A binder for this four helix bundle protein from Verrucomicrobiota had to cover a long helical face on which aliphatic and aromatic side chains lay beside charged ones. Burying the nonpolar surface meant also accommodating those charges, which are costly to remove from water. All structures and binding effects described here came from computation rather than measurement.

The target sequence was: MSARASAVKLTKSTKVILQSWDQVKTCWRDSRQREFEKDFIETLPDDISAAIRVIEEIDKIITRARRDCEN

The starting design, a 93-residue minibinder with three helices, was: MSKSKKSSKKKSKKTAKEELKATFGEIRDAKDSIISELAALINDDDDPSPKQKKILKAIKKSKDEEIKSKLKSKAKKAIKIVRRIAKKFAKLL

Backbone model:
Amino acid sequence: MSARASAVKLTKSTKVILQSWDQVKTCWRDSRQREFEKDFIETLPDDISAAIRVIEEIDKIITRARRDCEN
Amino acid sequence: MSKSKKSSKKKSKKTAKEELKATFGEIRDAKDSIISELAALINDDDDPSPKQKKILKAIKKSKDEEIKSKLKSKAKKAIKIVRRIAKKFAKLL
């Protein structure tokens, strides 16, 4: 299984989490819920994007190295 | 009996919590898979698969030392980010 395929799965699972969080937070009225959302949930898309971008860069490096090797 | 696990929407708090828990398991599995693949790129102690051996061989044949250093740096960065993501989901519950 390639790291890129796992990154896609990670992205899908993150979308599910964010959708579920929208439901949970309408019933959750704790001040800790807001702090958790601000510190963790709001940074999650940025972290996912950063991971995917780095994994894509790795994939490009490997592809280039394999192509050079074939010639 | 009721094996119809439909994608019917989460309209209750308990259903959303169960979905979060199941999705956390998927995130943990994805994290482990990503780290395993990336660790093989930067660690000689792992038992690389035939595909990983081909990748490592191609990297060795590349005479660009910058590529090797860049690959190690990016693999470490990706591992760190993926671990941070999984840790955040663990704290969610």

Every mutation was made in the binder, and each mutant was built from and compared with the best design so far.

## Mutant 1: S2H

Ser2, in the binder's N-terminal loop, had no lasting contact with the target. Predicted affinity was essentially unchanged by S2H, which was not kept. The histidine found no partner either, probably because it lay too far from the interface.

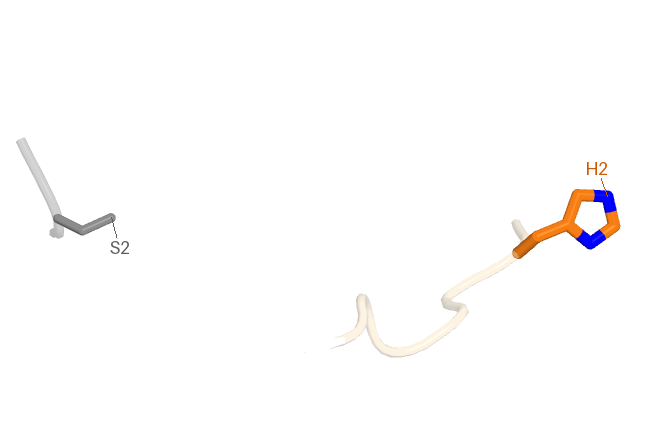
S2H, with the old binder overlaid on the new pose and no target residue near enough to draw; close-ups show old side chains in gray, new ones in orange and target residues in blue. Throughout, dashed lines are the polar contacts of just the one model drawn; the discussion ignores those that don't recur across predictions.

## Mutant 2: I67Y and K70E

In helix 3, Ile67 grazed the target's Ile61 and Lys70 rested against it. Computed binding went down with I67Y and K70E together, and the pair was discarded. The mutant could not be placed reliably on the target. Reversing a charge near the acidic target residue Glu57 may have been unfavorable, but the two effects were not separated.

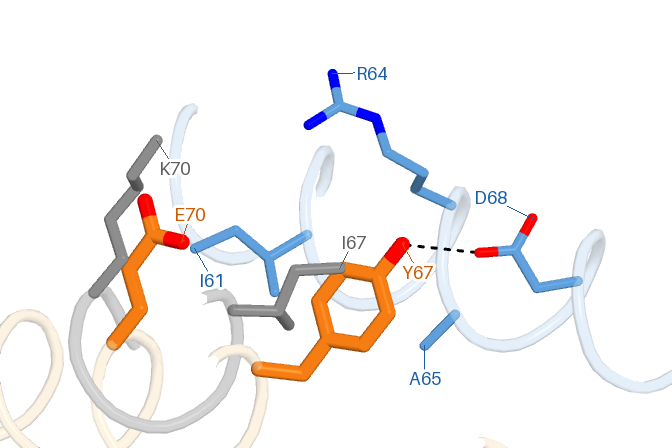
I67Y and K70E beside target Ile61, Arg64, Ala65 and Asp68.

## Mutant 3: A78L

Ala78, in helix 3, lay against the target's Val54. A78L was expected neither to help nor to hurt, so alanine stayed. Leucine reached target Ala51, Ile55 and Ile58 instead, while binder Glu37 lost its packing with target Ala3 and binder Ile85 lost target Ile48. The added nonpolar contact may have been offset by these losses.

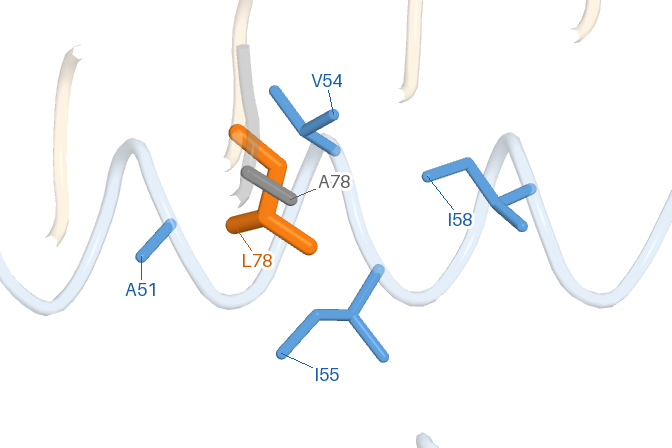
A78L among target Ala51, Val54, Ile55 and Ile58.

## Mutant 4: I27M, L38R and L92M

In helix 1, Ile27 touched target Leu10 and Ser13, and Leu38 touched Ile58; in helix 3, Leu92 met target Trp21 and Phe36. The three mutations sharply decreased predicted affinity and were dropped. No dependable binding geometry emerged. Arginine's charge against the nonpolar Ile58 was a plausible cause, although either flexible methionine could have contributed.

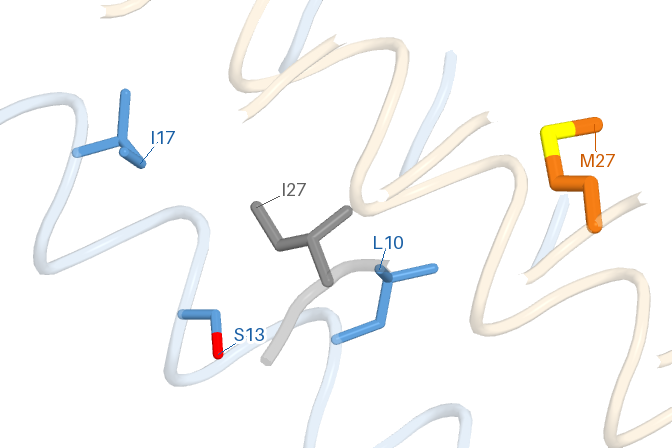
I27M near target Leu10, Ser13 and Ile17, with the mutant superposed on the earlier pose.

## Mutant 5: A16Y, A75W and K88V

Ala16 in helix 1 brushed target Ser20, Gln23 and Val24, and Ala75 in helix 3 brushed Ile58. Lys88, also in helix 3, lay along target Phe40, hydrogen-bonded to Thr43 and formed a salt bridge with Asp47. Computed binding went down steeply for this mutant, which was rejected. Its placement was uncertain. Large rings may not have fitted the alanine sites, and valine could not replace lysine's polar bonds.

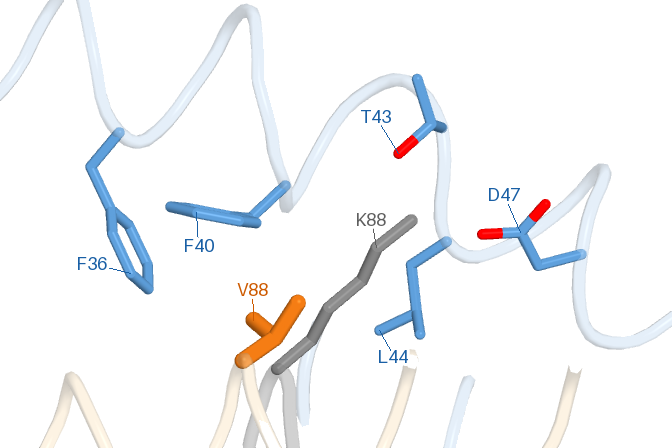
K88V with target Phe36, Phe40, Thr43, Leu44 and Asp47.

## Mutant 6: I34L

Ile34 of helix 1 sat against target Ser6 and Ile55. I34L was expected to hurt binding and was not retained. Leucine kept the same partners, but binder Thr23 and Glu37 lost their packing with target Ser13 and Ala3, respectively. Since the two side chains are isomers, the different branching may have shifted how helix 1 was seated.

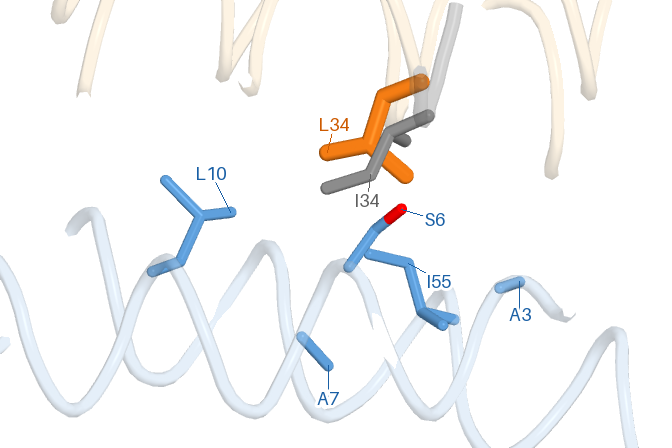
I34L near target Ala3, Ser6, Ala7, Leu10 and Ile55.

## Mutant 7: I67E, L71A and I81M

Along helix 3, Ile67 lightly touched target Ile61, Leu71 covered Ile58, and Ile81 covered Ala50 and Ala51. A large decrease in predicted affinity followed these mutations, and none was kept. The model gave no trustworthy pose. Shortening Leu71 and adding a carboxylate near target Ile61 and Asp68 could each have weakened the interface; methionine's share was unknown.

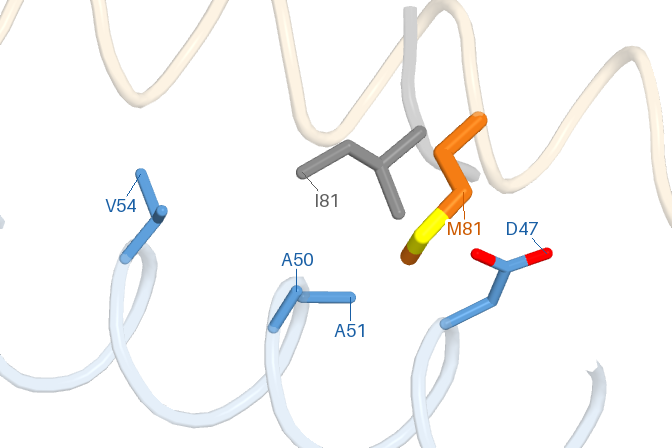
I81M near target Asp47, Ala50, Ala51 and Val54, with the mutant superposed on the earlier pose.

## Mutant 8: A16K, K70P and I85F

Ala16 skimmed target Ser20, Gln23 and Val24, Lys70 leaned on Ile61, and Ile85 in helix 3 nestled among Leu10, Asp47 and Ile48. With all three replaced, computed binding went down, leaving the best design so far unchanged. The new contacts could not be established. Proline, lacking a backbone amide hydrogen, may have disrupted helix 3, and either larger side chain may have crowded its site.

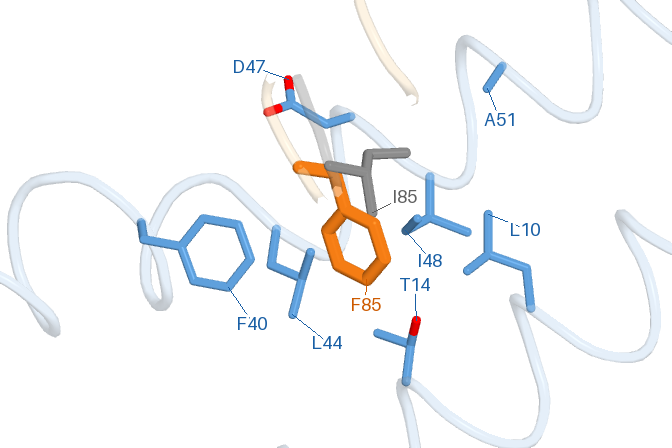
I85F among target Leu10, Thr14, Phe40, Leu44, Asp47, Ile48 and Ala51.

## Mutant 9: I81F, R84Y and F89L

In helix 3, Ile81 contacted target Ala50 and Ala51, Arg84 paired with Asp47, and Phe89 contacted Ile17 and Leu44. Predicted affinity decreased, and the mutations were set aside. The complex was not modelled with confidence. Tyrosine could not preserve the salt bridge, while the other replacements may have upset the nonpolar fit.

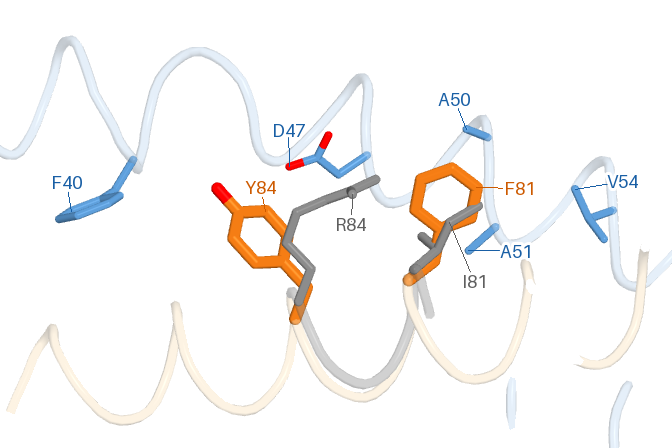
I81F and R84Y beside target Phe40, Asp47, Ala50, Ala51 and Val54.

## Mutant 10: D64K and I67Y

Asp64, in the loop before helix 3, had no stable target partner, and Ile67 only grazed target Ile61. Computed binding went up with D64K and I67Y, making this the best design so far.

Lys64 formed a salt bridge with target Asp68. Tyr67 spread over target Ile61, Arg64, Ala65 and Asp68 and hydrogen-bonded to that aspartate, although binder Lys74 lost contact with Ile61. Complementary charge and broader packing probably both mattered. In mutant 2, therefore, K70E may have been the liability, or tyrosine may have needed Lys64.

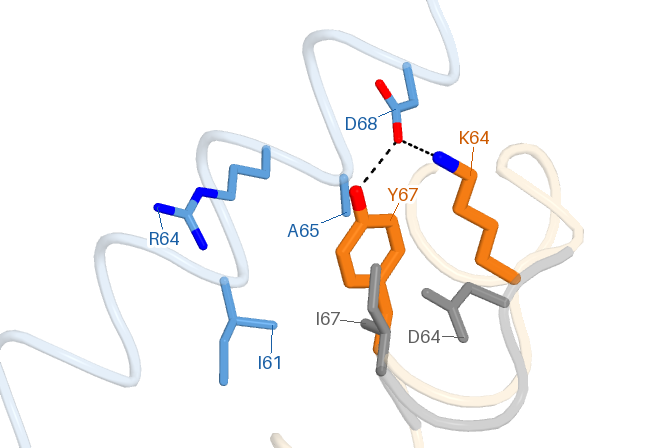
D64K and I67Y beside target Ile61, Arg64, Ala65 and Asp68.

## Mutant 11: K11M

Lys11, in the N-terminal loop, did not consistently touch the target. K11M increased predicted affinity and was carried forward. Methionine settled against target Gln23 and Cys27, and binder Phe89 gained contact with target Phe40. An uncharged, flexible side chain was presumably easier to bury there than lysine.

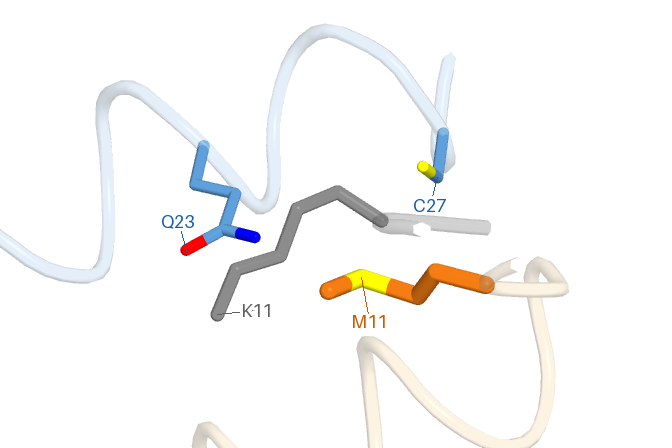
K11M near target Gln23 and Cys27, with the old binder overlaid on the new pose.

## Mutant 12: K3L

Lys3, near the binder's N-terminus, also lacked a steady partner. Computed binding stayed about level with K3L, so the Met11 design remained the reference. Leucine made no persistent contact, which probably explained the neutral result. Elsewhere, binder Ile34 gained target Leu10 and binder Glu37 lost its packing with target Ala3.

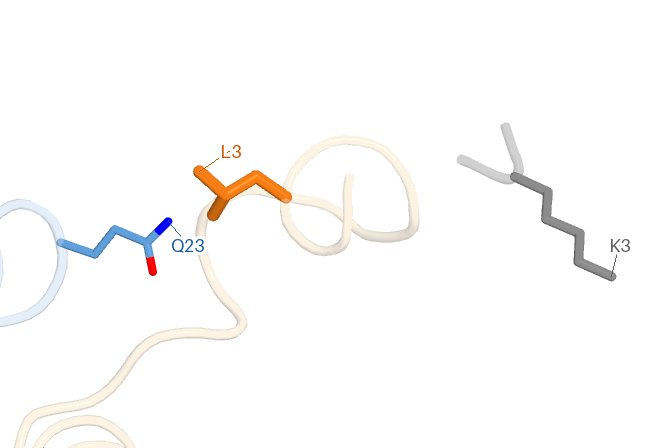
K3L and target Gln23, with the old binder overlaid on the new pose.

## Mutant 13: F24D and L92Q

Phe24 in helix 1 had no regular target contact. Leu92 by now lay against target Glu35, Phe36 and Asp39, with a backbone hydrogen bond to Arg32. The two mutations were expected to hurt binding severely and were abandoned. No reliable pose was obtained. Aspartate may have destabilized the binder's own packing, and glutamine offered a poorer nonpolar partner for target Phe36.

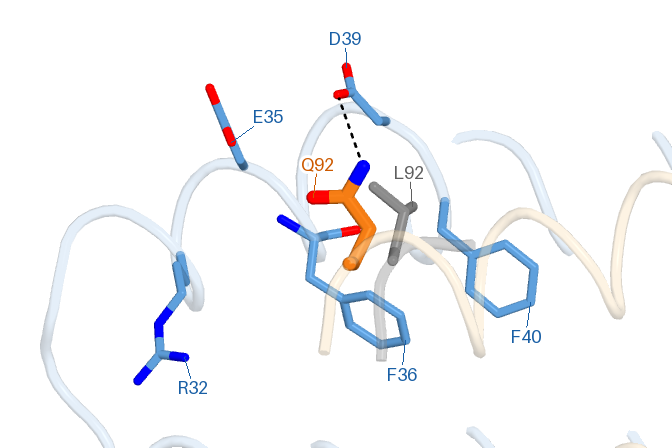
L92Q with target Arg32, Glu35, Phe36, Asp39 and Phe40.

## Mutant 14: K3L, T23D and L92Y

Lys3 was unengaged, Thr23 in helix 1 touched target Ile17, and Leu92 retained its contacts with target Arg32, Glu35, Phe36 and Asp39. Predicted affinity increased, and all three mutations entered the best design so far.

Asp23 lay against target Val16 and Ile17 and hydrogen-bonded to Ser20. Tyr92 covered target Arg32, Glu35, Phe36 and Asp39, hydrogen-bonding to Asp39. Binder Leu20 and Ile34 gained target Val24 and Leu10, respectively, binder Glu26 formed a salt bridge with target Lys9, and binder Glu37 lost its packing with target Ala3. Leu3 remained unengaged and had been neutral alone, so the gain probably came from Asp23, Tyr92 or both.

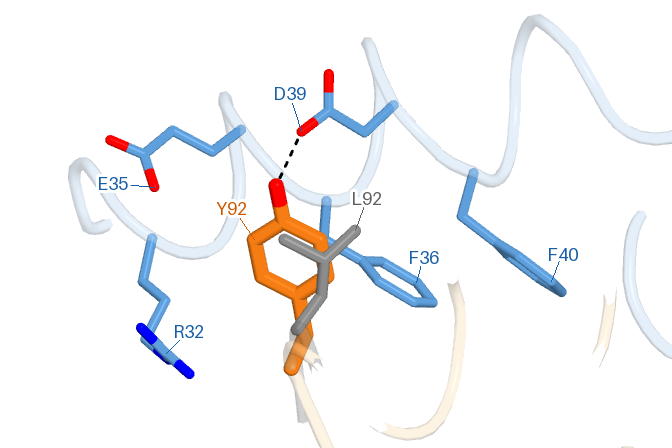
L92Y with target Arg32, Glu35, Phe36, Asp39 and Phe40.

## Mutant 15: L20I

Leu20 of helix 1 fitted among target Trp21, Val24, Trp28 and Phe36. L20I made little difference to predicted affinity, and leucine was retained. Isoleucine gave up target Trp28 but reached Ile17 and Ser20. Binder Glu19 gained a hydrogen bond to target Ser20, while binder Asp23 lost target Val16. These exchanges apparently balanced.

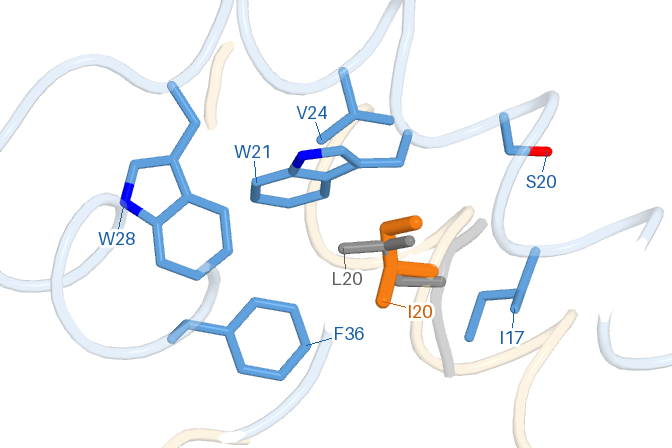
L20I among target Ile17, Ser20, Trp21, Val24, Trp28 and Phe36.

## Mutant 16: Y67F and I85V

Tyr67 covered target Ile61, Arg64, Ala65 and Asp68, hydrogen-bonding to Asp68, and Ile85 touched target Asp47 and Ile48. Computed binding went down when both were trimmed, so neither mutation was kept. Phe67 lost its contact and hydrogen bond with Asp68, and Val85 no longer reached Ile48. The missing hydroxyl, the shorter aliphatic chain or both could have been responsible.

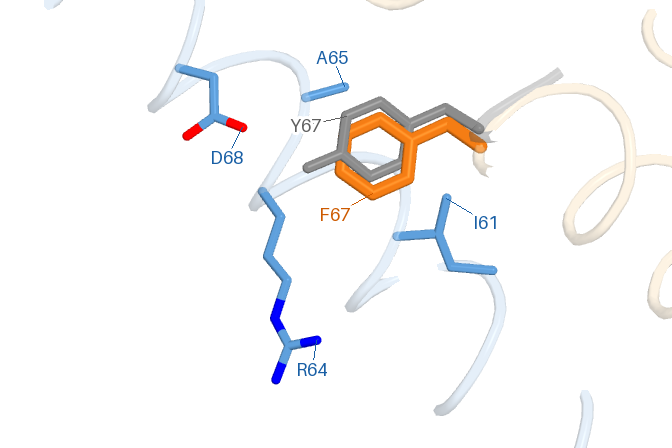
Y67F beside target Ile61, Arg64, Ala65 and Asp68.

## The resulting design and the target's preferences

The best design overall was mutant 14, carrying K3L, K11M, T23D, D64K, I67Y and L92Y. Its predicted affinity was far higher than the starting design's, and its interface was modelled confidently.

Its sequence was: MSLSKKSSKKMSKKTAKEELKADFGEIRDAKDSIISELAALINDDDDPSPKQKKILKAIKKSKKEEYKSKLKSKAKKAIKIVRRIAKKFAKYL

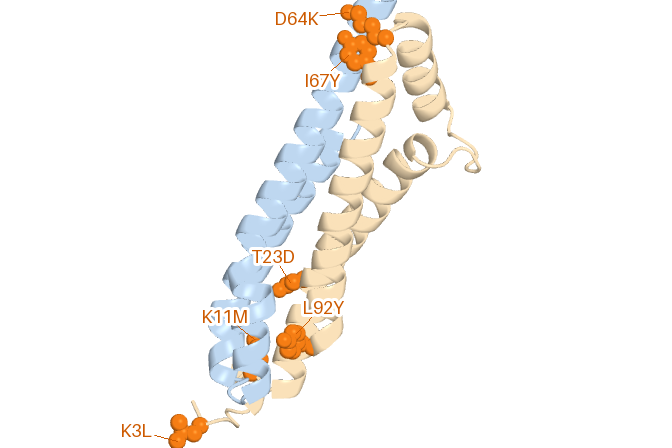
The final complex, with the target in pale blue, the binder in pale orange and side chains that differ from the start as orange spheres.

The predictions favored a nonpolar center. Binder Ile34, Leu38, Leu71, Ile81 and Ile85 covered the target's aliphatic strip from Leu10 and Ile48 to Ile58, while binder Leu20, Phe24 and Phe89 met the patch around target Trp21, Trp28, Phe36 and Phe40. Position 34 preferred isoleucine to leucine, whereas position 20 accepted either and position 78 tolerated alanine or leucine. Methionine was favored over lysine at position 11, although its contacts did not persist in the final model.

At the edges, the favored design matched polar groups to the target's own. Binder Lys64, Lys74 and Lys91 paired with target Asp68, Glu57 and Asp39, respectively, and Arg84 and Lys88 with Asp47. Binder Asp23 and Glu26 engaged target Ser20 and Lys9. Tyrosines at binder positions 67 and 92 combined packing with hydrogen bonds to target aspartates.

The predictions disfavored combinations that put charge into nonpolar sites, removed partners of target Asp47, shortened packed side chains, enlarged Ala16 or placed proline in helix 3. These warnings came from mutants with several changes, so they applied less certainly to any single mutation.